# Nanobody mutations at the interface with the antiterminator Rof

The target was the transcriptional antiterminator Rof from Gammaproteobacteria: MSSDYTPIACALHDEYEIAVMHLQPLHLCWKEVDGSRGEADVLPVDIEVKNGEEFLVVKLKQADAVKHIRLDRIVSHK

The starting binder was a nanobody: QVQLVESGGGLVQVGGSLRLSCVVSGSISTLLILGWYRQAPGKRREMVADIFLRGSTRYAGSVKGRFTISRDNAKKTSYLQMNNVKPEDTGVYYCRLMRIESYWGQGTQVTVSS

The site on Rof comprised helical residues Cys10, His13, Asp14, Glu17, Ile18, Val20 and Met21, loop residue Leu23, and strand residues Val45 to Val49 and Glu54. The nanobody, numbered sequentially along its chain, met it through CDR1 (Thr30, Leu32, Ile33), CDR2 (Phe52, Leu53, Arg54, Ser56) and CDR3 (Met98, Arg99, Ile100).

All structures and changes in binding were computed, not measured. Each variant was compared with the reference, the best design up to that point.

## Ser56 to Asn

Incorporating Ser56 to Asn was predicted to reduce affinity. Ser56 had hydrogen-bonded to Rof Asp14, whereas the variant could not be placed reliably on the target. The longer amide may have fitted poorly where a short hydroxyl reached the carboxylate.

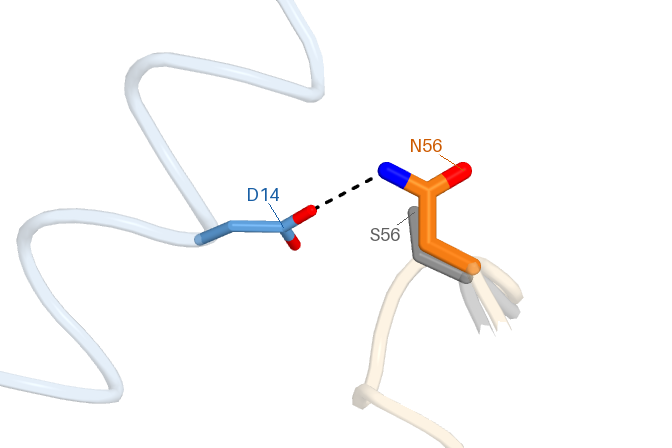
Ser56 to Asn beside Rof Asp14, with the old side chain gray, the new one orange and target residues blue. Throughout, dashed lines are the polar contacts of just the one model drawn; the text follows the consensus of the predictions, so the two can differ.

## Leu53 to Val

For Leu53 to Val, the predicted verdict was neutral, and Leu stayed. Val kept the contact with Rof His13 and the backbone hydrogen bond to Rof Glu17, and also rested against Glu17. Leucine's extra length apparently contributed little.

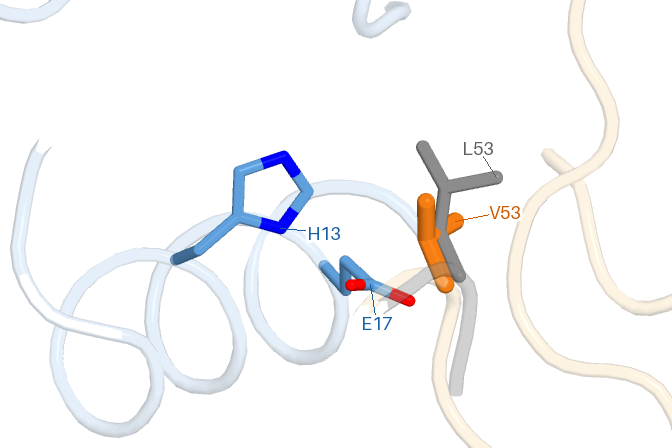
Leu53 to Val with Rof His13 and Glu17.

## Phe52 to Leu, Leu53 to Gln, Ile100 to Val

This set fell far below the reference in predicted binding and gave no dependable complex. Phe52 had covered Rof Asp14, Glu17 and Ile18, and Ile100 had touched Rof Leu23. Smaller side chains may have loosened both contacts, but no mutation was isolated.

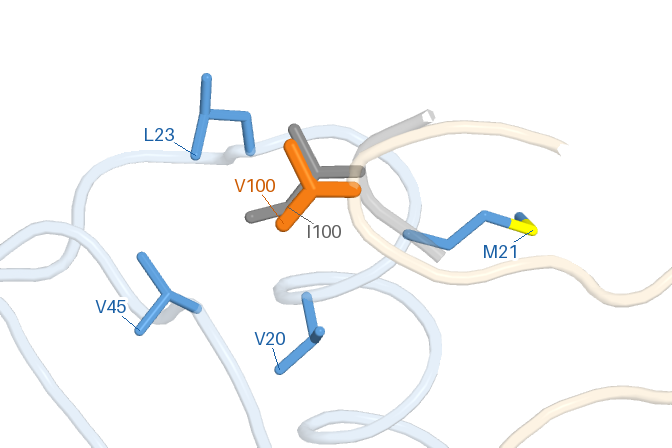
Ile100 to Val, overlaid on the earlier pose, with Rof Val20, Met21, Leu23 and Val45.

## Leu53 to Tyr, Arg54 to Val, Ile100 to Trp

Incorporating these three mutations was predicted to reduce affinity sharply, leaving the binding mode uncertain. The binder's Arg54 had formed a salt bridge with Rof Glu54, hydrogen-bonded to the Rof Ile8 backbone and lain against Rof Cys10 and His13. Val lacked its charge and reach, and the two new rings may have added crowding.

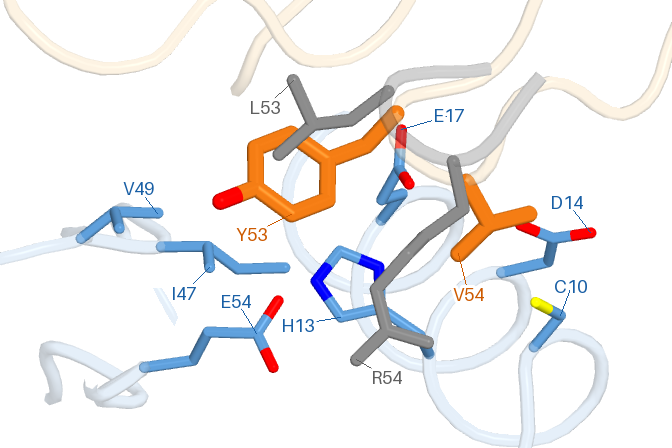
Arg54 to Val and Leu53 to Tyr, overlaid on the earlier pose, near Rof Cys10, His13, Glu17 and Glu54.

## Thr30 to Ala, Leu32 to Phe, Arg54 to Phe

The computed verdict on this trio was a large loss, without a credible pose. On Rof, Thr30 had touched Ile47 and hydrogen-bonded to the Val49 backbone, while Leu32 had contacted Val20 and Ile47. The variant removed a hydroxyl and a positive charge and enlarged a hydrophobic contact, any of which could have mattered.

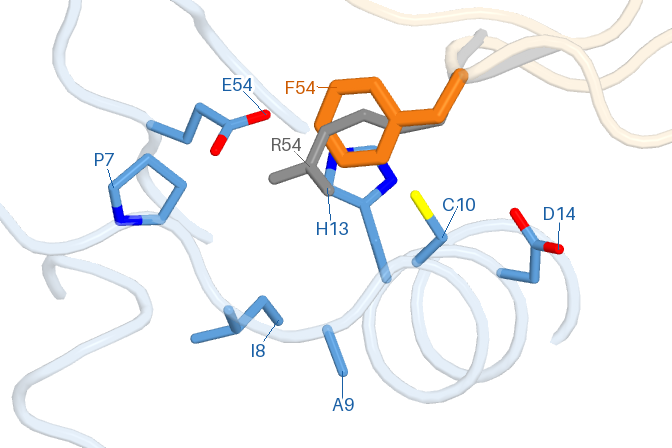
Arg54 to Phe, overlaid on the earlier pose, near Rof Ile8, Cys10, His13 and Glu54.

## Leu32 to Tyr, Ile33 to Gly, Leu53 to His, Ile100 to Met

These four mutations greatly underperformed the reference in the prediction, and no reliable complex emerged. Gly removed the side chain with which Ile33 had met Rof Met21, and Tyr put a large polar ring at an aliphatic contact. Their effects could not be separated from the other two.

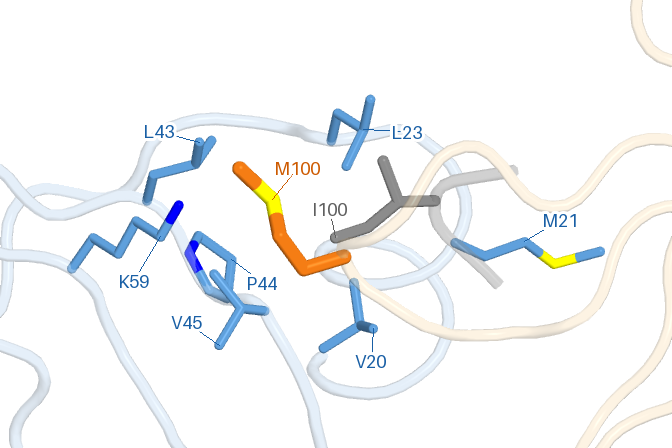
Ile100 to Met near Rof Val20, Met21, Leu23 and Val45.

## Leu32 to Ile, Ile33 to Asp, Leu53 to Tyr, Ile100 to Val

Incorporating this combination was expected to weaken binding greatly, and its placement was unresolved. Asp33 was a plausible cause, replacing a hydrophobic partner of Rof Met21 with a negative charge near an acidic helix, though it was not tested alone.

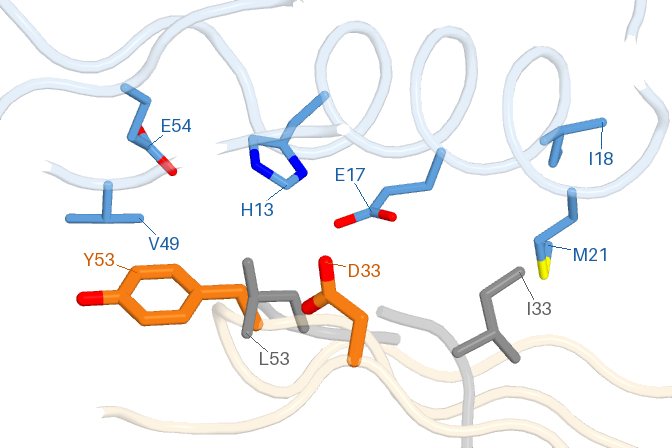
Leu53 to Tyr and Ile33 to Asp near Rof His13, Glu17, Ile18 and Met21.

## Thr30 to Ser, Leu53 to Arg, Met98 to Leu, Ile100 to Ser

The predicted verdict here was a gain, and this variant became the reference. Arg53 kept leucine's contacts and added a hydrogen bond to Rof His13 and a salt bridge to Rof Glu54. Ser30 exchanged threonine's contacts for a hydrogen bond to the Rof Ile47 backbone. Leu98 and Ser100 still touched Rof Met21 and Leu23, respectively, and the unchanged Ile33 gained a backbone hydrogen bond to Rof Glu17. Added positive charge plausibly suited this acidic surface, but the gain belonged to the whole set.

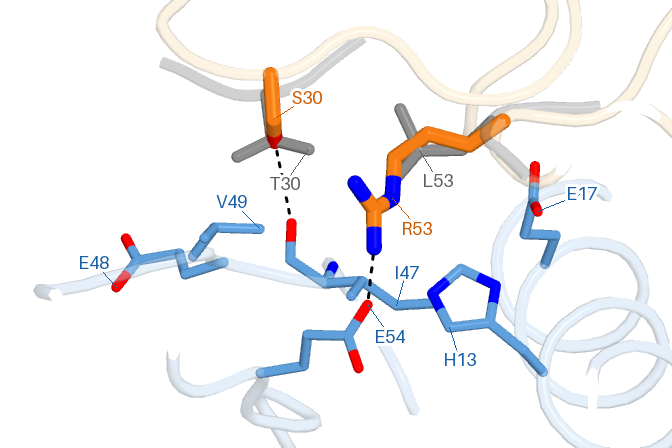
Leu53 to Arg and Thr30 to Ser with Rof His13, Glu17, Ile47, Val49 and Glu54.

## Phe52 to Gly

Phe52 to Gly ranked far below the reference in modelled binding, with no trustworthy pose. This single mutation removed the ring spanning Rof Asp14, Glu17 and Ile18, suggesting that it anchored CDR2 on the helix.

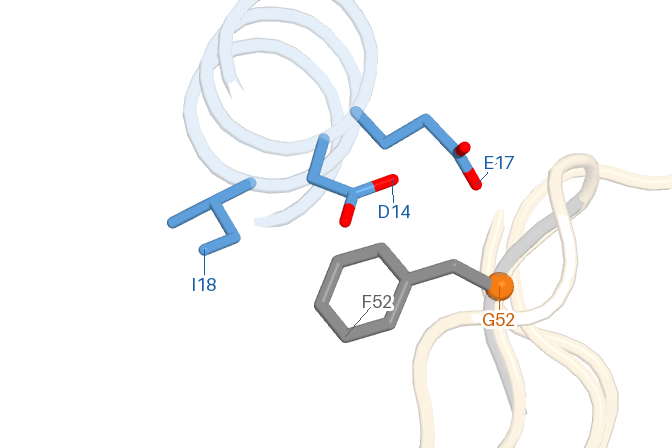
Phe52 to Gly, overlaid on the earlier pose, with Rof Asp14, Glu17 and Ile18.

## Ser30 to Gly, Phe52 to Trp, Ser56 to Ile, Leu98 to Tyr

Incorporating these mutations was predicted to lower affinity steeply, and the complex was poorly defined. Gly30 and Ile56 lacked the hydroxyls available for bonding to Rof Ile47 and Asp14. Trp52 and Tyr98 may also have been too bulky against the helix.

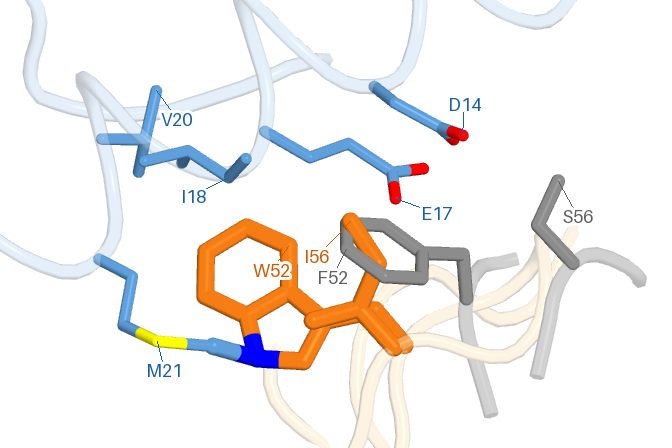
Phe52 to Trp and Ser56 to Ile near Rof Asp14, Glu17, Ile18 and Met21.

## Arg99 to Tyr

For Arg99 to Tyr, the computed verdict was little change, so Arg was retained. The salt bridge to Rof Asp46 gave way to a hydrogen bond and packing against the same residue, which apparently compensated for the lost charge.

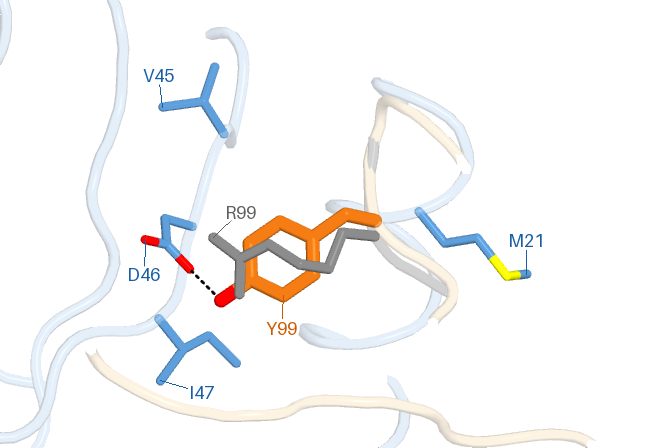
Arg99 to Tyr with Rof Met21, Val45, Asp46 and Ile47.

## Arg53 to Leu, Leu98 to Met, Ser100 to Ile

Restoring these three starting residues underperformed the reference in predicted binding. Position 53 lost its hydrogen bond to Rof His13 and its salt bridge to Rof Glu54, and Ile33 lost its contacts with Rof Glu17. Positions 98 and 100 kept their partners, which pointed to Arg53 as the likely difference without proving it.

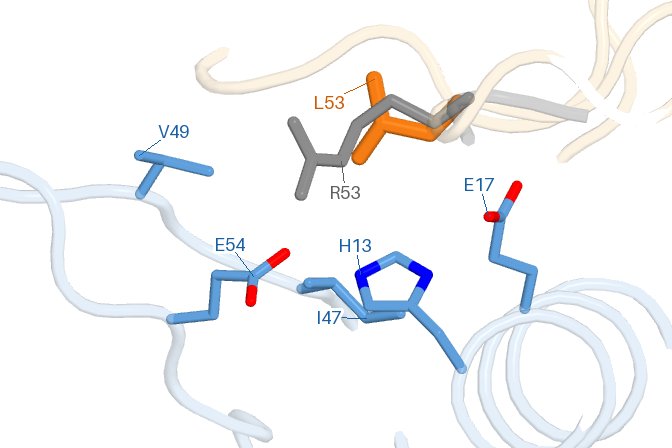
Arg53 to Leu with Rof His13, Glu17 and Glu54.

## Arg54 to Phe

Incorporating Arg54 to Phe alone was predicted to reduce affinity severely and yielded no convincing pose. A neutral ring could replace neither the salt bridge to Rof Glu54 nor the hydrogen bond to Rof Ile8. Arg53, which had also paired with that glutamate, evidently could not compensate.

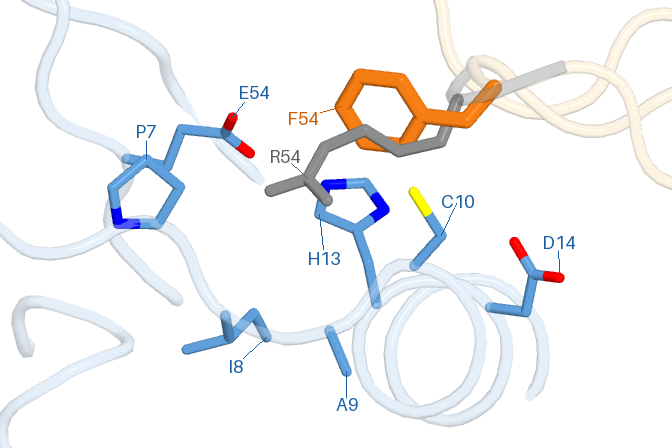
Arg54 to Phe near Rof Ile8, Cys10, His13 and Glu54.

## Leu98 to Met

For Leu98 to Met, the predicted verdict was a gain, and it entered the reference. Both residues lay against Rof Met21, so the contacts did not explain the difference, although flexible, unbranched Met may have fitted better. This suggested that the earlier triple reversion had suffered from position 53 or 100.

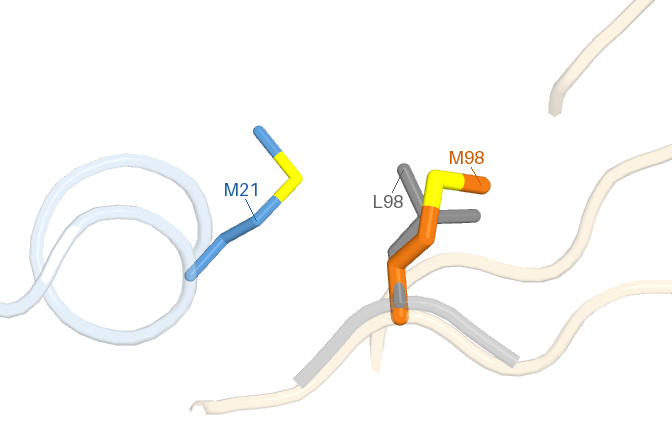
Leu98 to Met against Rof Met21.

## Ser30 to Val, Arg54 to Lys, Ser56 to Thr

This set outperformed the reference in modelled binding and replaced it. Val30 traded the hydrogen bond to Rof Ile47 for packing against Rof Glu48 and Val49. Lys54 lost the bond to Rof Ile8 but kept the Rof Cys10 and His13 contacts and the salt bridge to Rof Glu54. Thr56 still hydrogen-bonded to Rof Asp14. Neither lost bond appeared essential, though the source of the gain was not isolated.

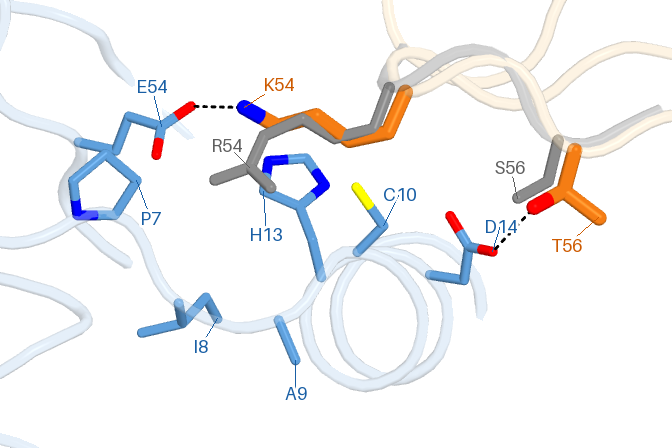
Arg54 to Lys and Ser56 to Thr with Rof Cys10, His13, Asp14 and Glu54.

## Phe52 to Gly, Arg99 to Gln, Ser100 to Thr

Incorporating these three mutations was predicted to cut affinity heavily, with no reliable placement. Gln99 could not form a salt bridge with Rof Asp46, and Thr100 enlarged the residue beside Rof Leu23. However, losing the Phe52 ring had already caused a large drop alone and could account for this one.

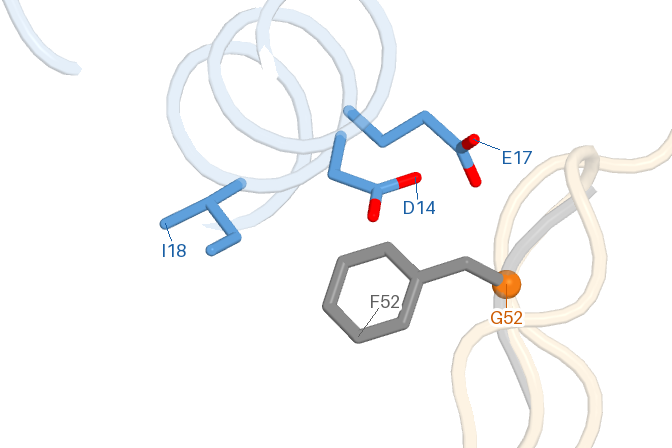
Phe52 to Gly, overlaid on the earlier pose, beside Rof Asp14, Glu17 and Ile18.

## The final design

The best design overall carried Thr30 to Val, Leu53 to Arg, Arg54 to Lys, Ser56 to Thr and Ile100 to Ser. It had a confidently modelled interface and far better predicted binding than the start.

Its sequence was: QVQLVESGGGLVQVGGSLRLSCVVSGSISVLLILGWYRQAPGKRREMVADIFRKGTTRYAGSVKGRFTISRDNAKKTSYLQMNNVKPEDTGVYYCRLMRSESYWGQGTQVTVSS

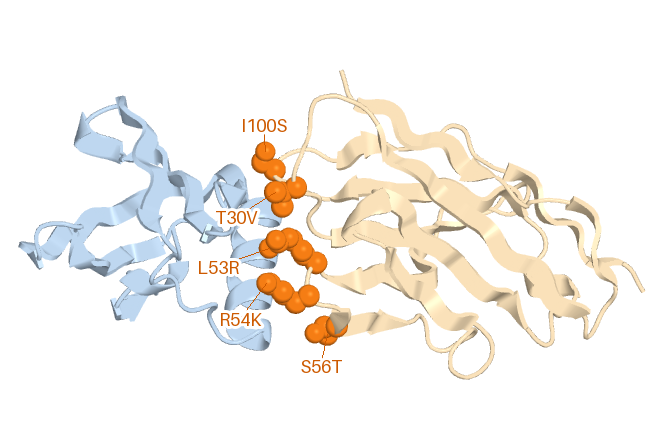
The final complex, with Rof pale blue, the nanobody pale orange and side chains differing from the start as orange spheres.

## What Rof wants from a binder

The predictions favored an interface carried by CDR2: Phe52 across the Rof helix, a long, positively charged Lys or Arg at binder position 54 facing Rof Glu54, and a small hydroxyl residue, Ser or Thr, at 56 facing Rof Asp14. Arg53 appeared to reinforce the pairing with Rof Glu54, although it was only tested in combination.

Around this core, the predictions preferred Met over Leu at 98 against Rof Met21. Leu32 and Ile33 supplied aliphatic contacts and were replaced only in multiple mutants that fared poorly. Other positions were more permissive: 99 accepted Arg or Tyr against Rof Asp46, 30 accepted Thr, Ser or Val, and 100 accepted Ile or Ser.

The clearest changes to avoid, according to the predictions, were Gly at 52, Phe at 54 and Asn at 56. Combinations introducing new aromatic rings also consistently did badly, although their individual effects mostly remained unresolved.